Reshaping a minibinder for the dynein light chain roadblock

Our target is the dynein light chain roadblock, from Neoptera: MSQEVEETLKRIQSHKGVVGTIVVNNEGIPVKSTLDNTSTVQYAGLMSQLSDKARSVVRDLDPSNDLSFLRVRSKKHEIMVAPDKDFLLIVIQNPTD

Our starting design is a minibinder of 63 residues: MSITVKVRKLPSGRYLYTKIVRDNGEEEIKVGIVTPAELSLLRKINEFERIAFGVDYEEIILN

Co-folded model of the target and the binder:
């Protein structure tokens, strides 16, 4: 992964309240993470599955459409997922003002 | 905060990637060379930052 990509991911991680940033390849393997290995694997696996289902829903409703951004807010966190054909970007953030 | 990215395709098929970050009157400029796959990833990350955090983002393609 290039230095330019690394620096951009560091800036995402520096945003207020961000607790984790994960990049997952199209085989489901985390290739970059700011979290411990156990958390990385859990988030990568679970969010990949959820993202796949969300994509299916979007495409079932309109076959010419595609999922571009998924945001899941829970009591303690917001998990943001940006899918791409070659990777999945996952960012975990505490609620912020 | 605003981000301007300038992208120029090189004869090799890679891209000259210039990122200008402006925040609170400060400006930081970083220059690098990236592959097409890395450019694609960078574009998605920049769009994510725009959507998720409201960052003002502009891309300029150079010849």

The site runs along the target's first helix, from acidic Glu4 and Glu7 to Arg11 and His15, and spills onto a sheet bearing Met80, Phe87, Leu89 and Val91. The binder lays its own helix across this surface, while its strands flank the target's helix. Every structure and effect here comes from computation, with nothing measured in a lab. Each mutant carries swaps in the binder and is compared with the incumbent, the best design so far.

We begin with Phe53→Asn, which, put simply, is predicted to make the binder stick less tightly. The phenylalanine rests against the target's His15 and Val18, and a small amide is probably a poor substitute there. The mutant cannot be placed reliably, so its contacts are unknown.

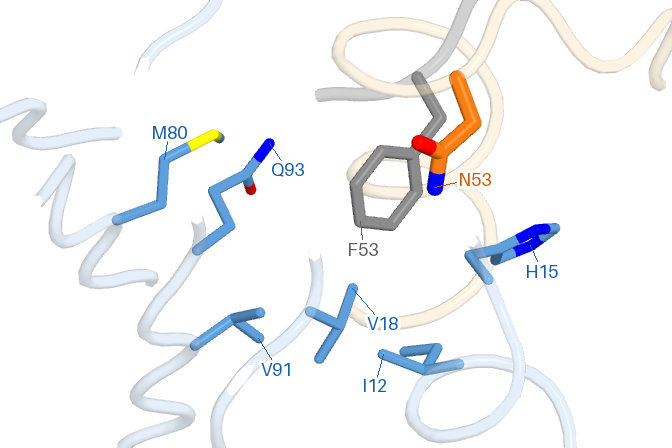
Phe53→Asn, with the old side chain in gray, the new in orange, and target residues including Ile12, His15 and Val18 in blue. Here and below, any dashes link polar atoms that lie close in one sampled model; some don't hold up in repeat predictions, and the text doesn't count them.

With Lys30→His/Ile45→Asn/Phe53→Thr, predicted affinity falls sharply. The original residues supply a salt bridge to the target's Glu7, contact with its Thr8, Leu9 and Ile12, and the ring against its His15. Again the pose is uncertain, and we cannot divide the blame.

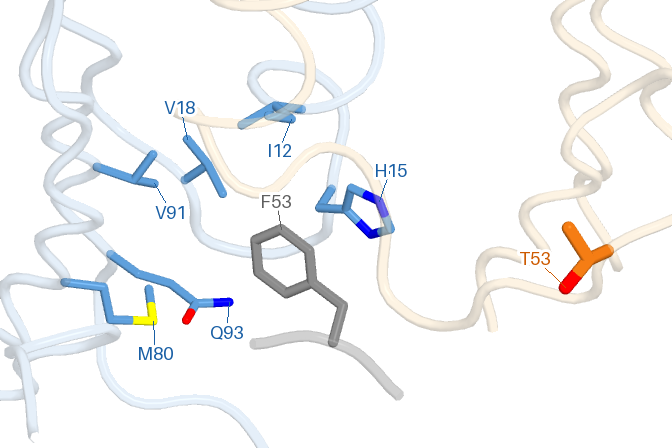
Phe53→Thr, laid onto the earlier design's pose, near the target's Ile12, His15 and Val18.

The thing to know about Lys19→Ile/Val34→Ala/Phe48→Ile is that it weakens the modelled interaction. In the incumbent, Lys19 hydrogen-bonds to the target's Thr8, Val34 meets its Glu4, and Phe48 nestles among its Ile12, Phe69, Met80, Ala82, Leu89 and Val91. Isoleucine may underfill that pocket, but with combined swaps and no trustworthy pose, that is a guess.

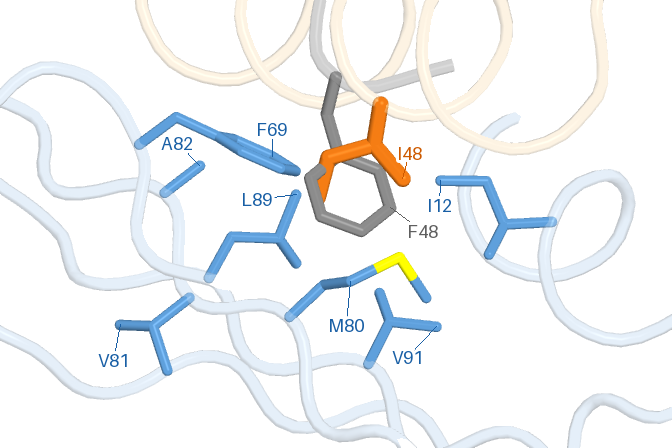
Phe48→Ile among the target's Ile12, Phe69, Met80, Leu89 and Val91.

Ile45→Leu is predicted to make the binder stick far more tightly. Both side chains touch the target's Thr8, Leu9 and Ile12. The binder's Phe53 now reaches that Ile12 too, while its Lys30 lies less snugly against the target's Glu7. Leucine branches farther from the backbone and generally suits helices better, so it may seat this one more comfortably. This becomes the incumbent.

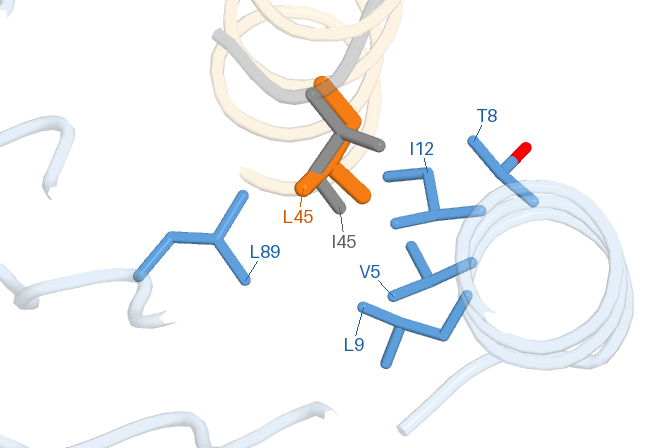
Ile45→Leu beside the target's Thr8, Leu9 and Ile12.

With Lys30→Arg, computed affinity climbs. Lysine forms a salt bridge with the target's Glu7, whereas arginine lies along that glutamate and pairs with the target's Glu4. Its longer reach and broader charged tip seem to suit this acidic patch, and we carry it forward.

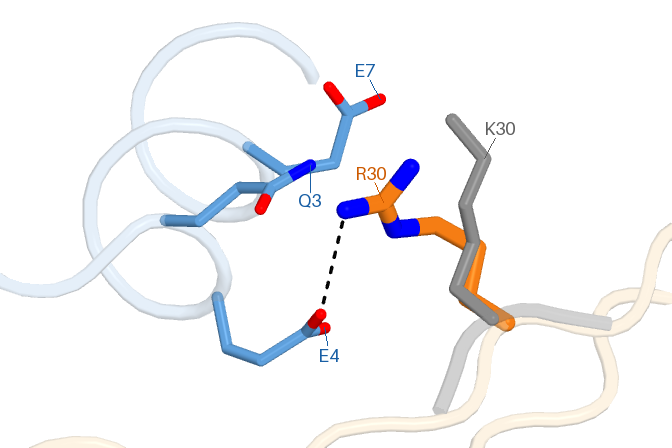
Lys30→Arg beside the target's Gln3, Glu4 and Glu7.

Asn46→Tyr greatly weakens the predicted interaction. Asparagine only grazes the target's Thr8 and Arg11, while tyrosine presses against that threonine. The binder's Lys19 loses its hydrogen bond there, and its Glu49 eases off the target's His15. Although some contacts form elsewhere, the ring probably crowds its neighbours.

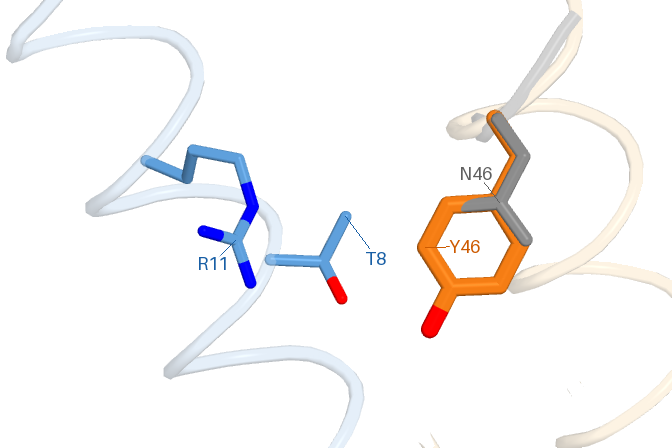
Asn46→Tyr beside the target's Thr8 and Arg11.

Put simply, Arg30→Asn loosens the binder's expected grip. The salt bridge to the target's Glu4 disappears, and asparagine hardly reaches its Glu7. That fits the idea that length and positive charge matter here, so arginine stays.

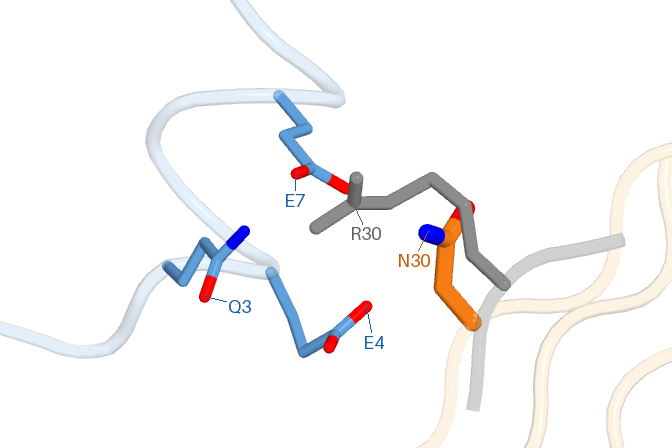
Arg30→Asn near the target's Gln3, Glu4 and Glu7.

Where the swap is Leu42→Glu, modelled affinity plunges. Like leucine, glutamate lies against the target's Glu4 and Val5, and it even adds hydrogen bonds to the target's Thr8 and Val5 backbone. But the binder's Arg30 loses its salt bridge. Tucking an acid beside another acid likely costs more than those bonds repay.

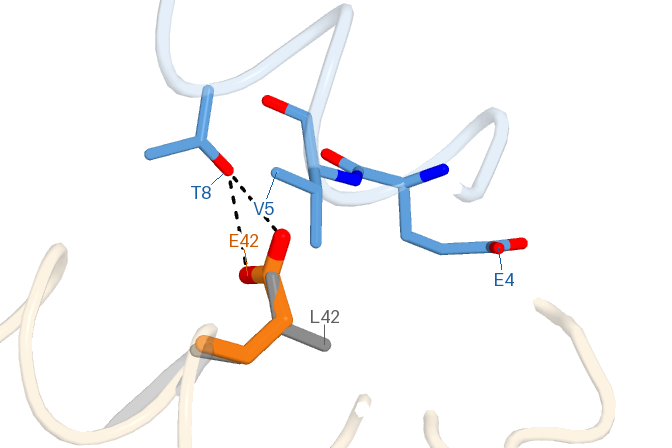
Leu42→Glu beside the target's Glu4, Val5 and Thr8.

The thing to know about Tyr17→Phe is that it leaves the computed interaction much weaker. Tyrosine only skims the target's Glu4, and phenylalanine actually makes fuller contact. The missing hydroxyl apparently matters, but the contacts do not explain why.

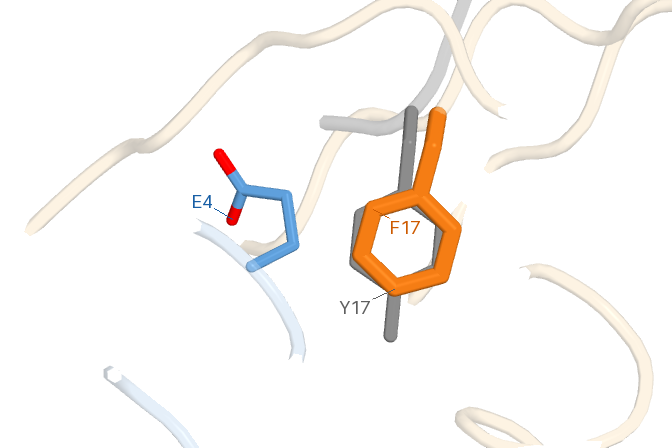
Tyr17→Phe beside the target's Glu4.

Leu41→Gly is expected to make the binder hold on far less tightly. Leucine spans the target's Val5 and Phe87, whereas glycine scarcely meets the ring. The binder's Leu45 picks up contact with that ring, but glycine probably both leaves a gap and destabilizes the helix.

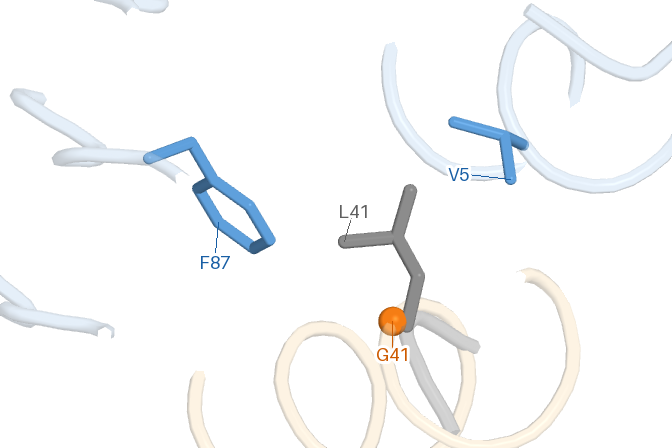
Leu41→Gly beside the target's Val5 and Phe87.

With Met1→Gln/Lys19→Ser/Gly32→Ser, predicted affinity rises. Both serines hydrogen-bond to the target's Glu4, which the binder's Val34 no longer touches. Removing Lys19 gives up a bond to the target's Thr8 but also takes a positive charge away from its Arg11, and Gln1 largely lets go of that arginine. Better polar matching is a plausible reason, though no single swap can claim the credit. All three enter the incumbent.

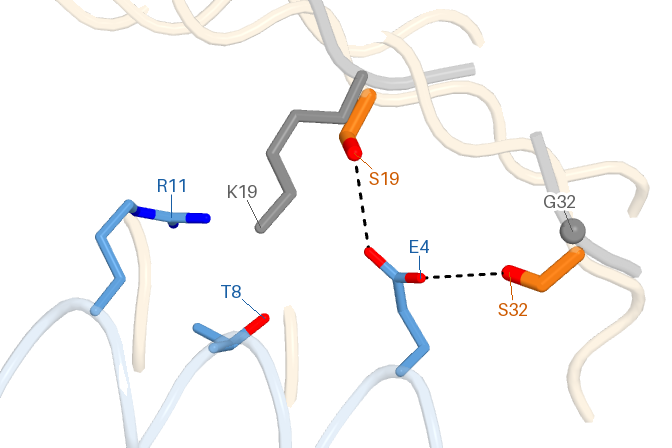
Lys19→Ser/Gly32→Ser near the target's Glu4, Thr8 and Arg11.

Leu42→His/Leu45→Met/Glu49→Gln severely weakens the modelled interaction. His42 keeps leucine's neighbours, while Met45 trades the target's Ile12 and Leu89 for its Val5. Gln49 loses the salt bridge to the target's Arg11 and the hydrogen bond to its His15. Any of these swaps could contribute.

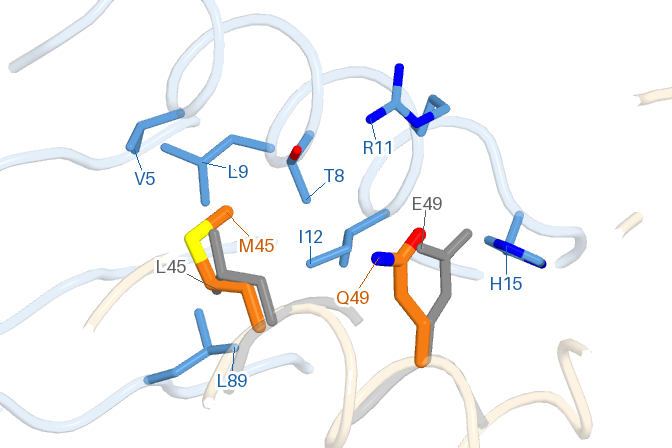
Leu45→Met/Glu49→Gln near the target's Val5, Arg11, Ile12, His15 and Leu89.

Gln1→Met/Leu45→Met/Ile51→Val is predicted to leave the binder sticking about as before. Met1 settles against the target's Arg11 and His15, and Val51 preserves the contacts with its Phe69 and Arg71. Met45 again trades the target's Leu89 for its Val5, but here retains its Ile12. Methionine thus seems tolerable, which points suspicion for the previous mutant toward His42 or Gln49. The incumbent stays.

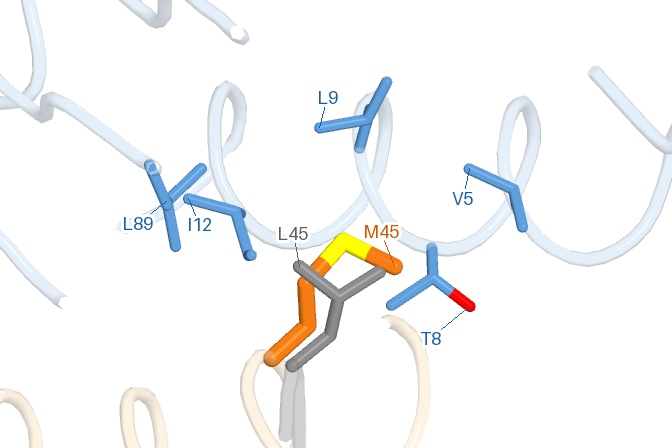
Leu45→Met among the target's Val5, Thr8, Leu9, Ile12 and Leu89.

With Gln1→Glu/Tyr17→Glu/Glu38→Tyr, expected affinity drops steeply. Position 1 remains peripheral, and Tyr38 extends a contact with the target's Ser2 to its Met1. Glu17, however, puts a negative charge near the target's Glu4, and the binder's Ser32 loses its hydrogen bond there. Repulsion is a reasonable suspect, though it is not tested alone.

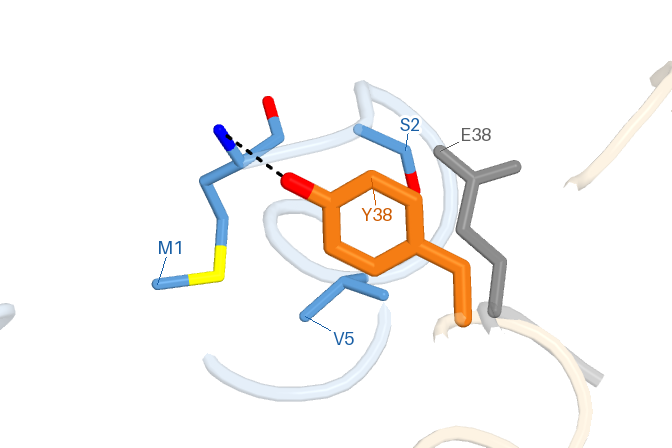
Glu38→Tyr near the target's Met1, Ser2 and Val5.

The thing to know about Leu45→Phe/Asn46→Leu/Glu49→Leu is that it greatly weakens predicted binding. Phe45 keeps leucine's contacts and adds the target's Val5. The new leucines, though, forfeit Asn46's hydrogen bond to the target's Arg11 and Glu49's polar links to its Arg11 and His15. Extra hydrophobic surface seems not to replace those partnerships, although the larger ring may also be at fault.

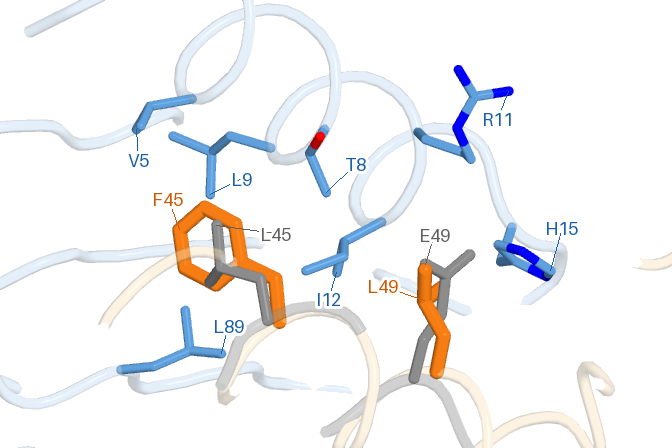
Leu45→Phe/Glu49→Leu near the target's Val5, Arg11, Ile12 and His15.

Put simply, Arg30→Tyr makes the modelled binder stick less tightly. Tyrosine merely brushes the target's Glu4, giving up both the salt bridge and the contact with its Glu7. As with asparagine, a neutral side chain appears to serve this patch poorly.

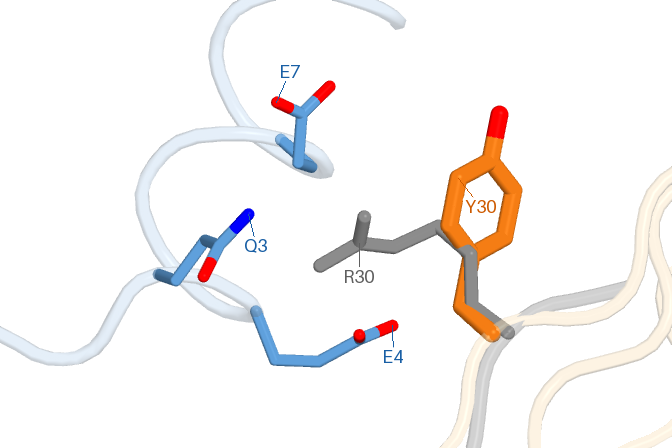
Arg30→Tyr near the target's Gln3, Glu4 and Glu7.

With Arg30→Trp/Leu41→Phe/Leu42→Phe, computed affinity falls a long way. Each ring touches the same target residues as its predecessor. Yet the target's Glu4 loses its salt bridge and its hydrogen bonds from the binder's Ser19 and Ser32. The combined bulk may be prying that polar cluster apart.

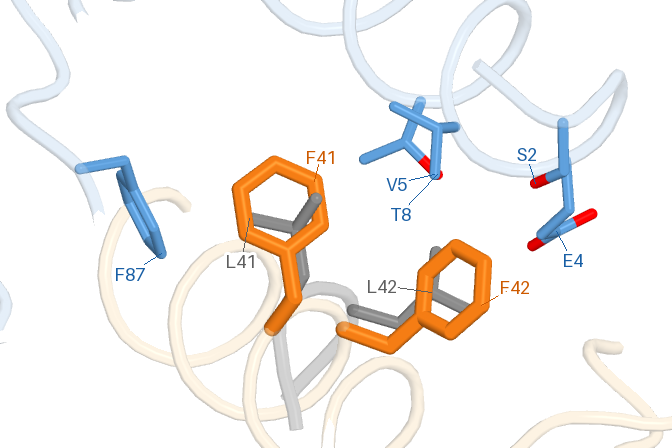
Leu41→Phe/Leu42→Phe near the target's Glu4, Val5, Thr8 and Phe87.

Phe53→Ile weakens the predicted interaction. The ring covers the target's Ile12, His15 and Val18, while isoleucine reaches only the histidine, and new hydrogen bonds elsewhere do not compensate. Together with the asparagine result, this suggests that the position needs size and shape as well as hydrophobicity.

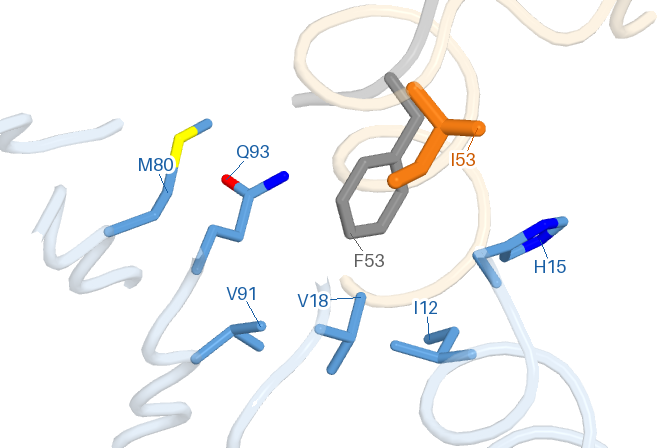
Phe53→Ile near the target's Ile12, His15 and Val18.

The best design overall carries Met1→Gln/Lys19→Ser/Lys30→Arg/Gly32→Ser/Ile45→Leu and is predicted to bind far better than the start: QSITVKVRKLPSGRYLYTSIVRDNGEEEIRVSIVTPAELSLLRKLNEFERIAFGVDYEEIILN

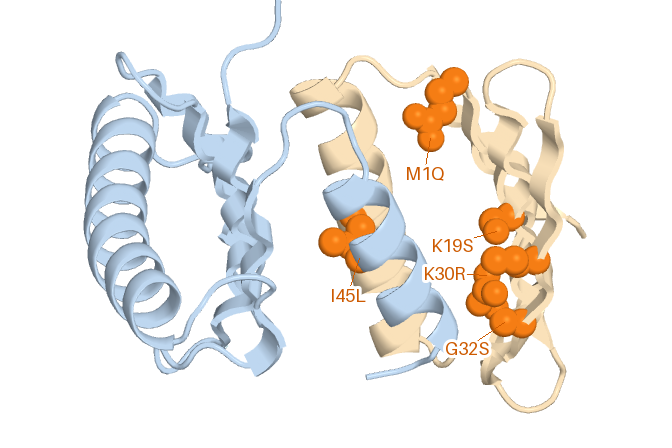
The whole final complex, with the target in pale blue, the binder in pale orange, and side chains that differ from the start as orange spheres.

So what does this target want? The predictions favor a binder helix with a closely fitted hydrophobic face. That means leucines at 41, 42 and 45 along the target's first helix, Phe48 in the pocket between that helix and the sheet, and Phe53 by the target's His15 and Val18. At binder position 45, leucine does far better than isoleucine, and methionine appears tolerable in one combination.

Around that face, they favor matched polar partners. The binder's Arg30, Ser19 and Ser32 attend to the target's Glu4, with Tyr17 alongside, while the binder's Asn46 and Glu49 engage the target's Arg11. The evidence for the serines, Phe48 and Glu49 comes only from contacts and combined swaps.

They disfavor acids near the target's Glu4 and, in the binder, a neutral residue at 30, loss of the hydroxyl at 17, smaller side chains at 41 or 53, and bulky rings at 46 or crowded together around the polar cluster.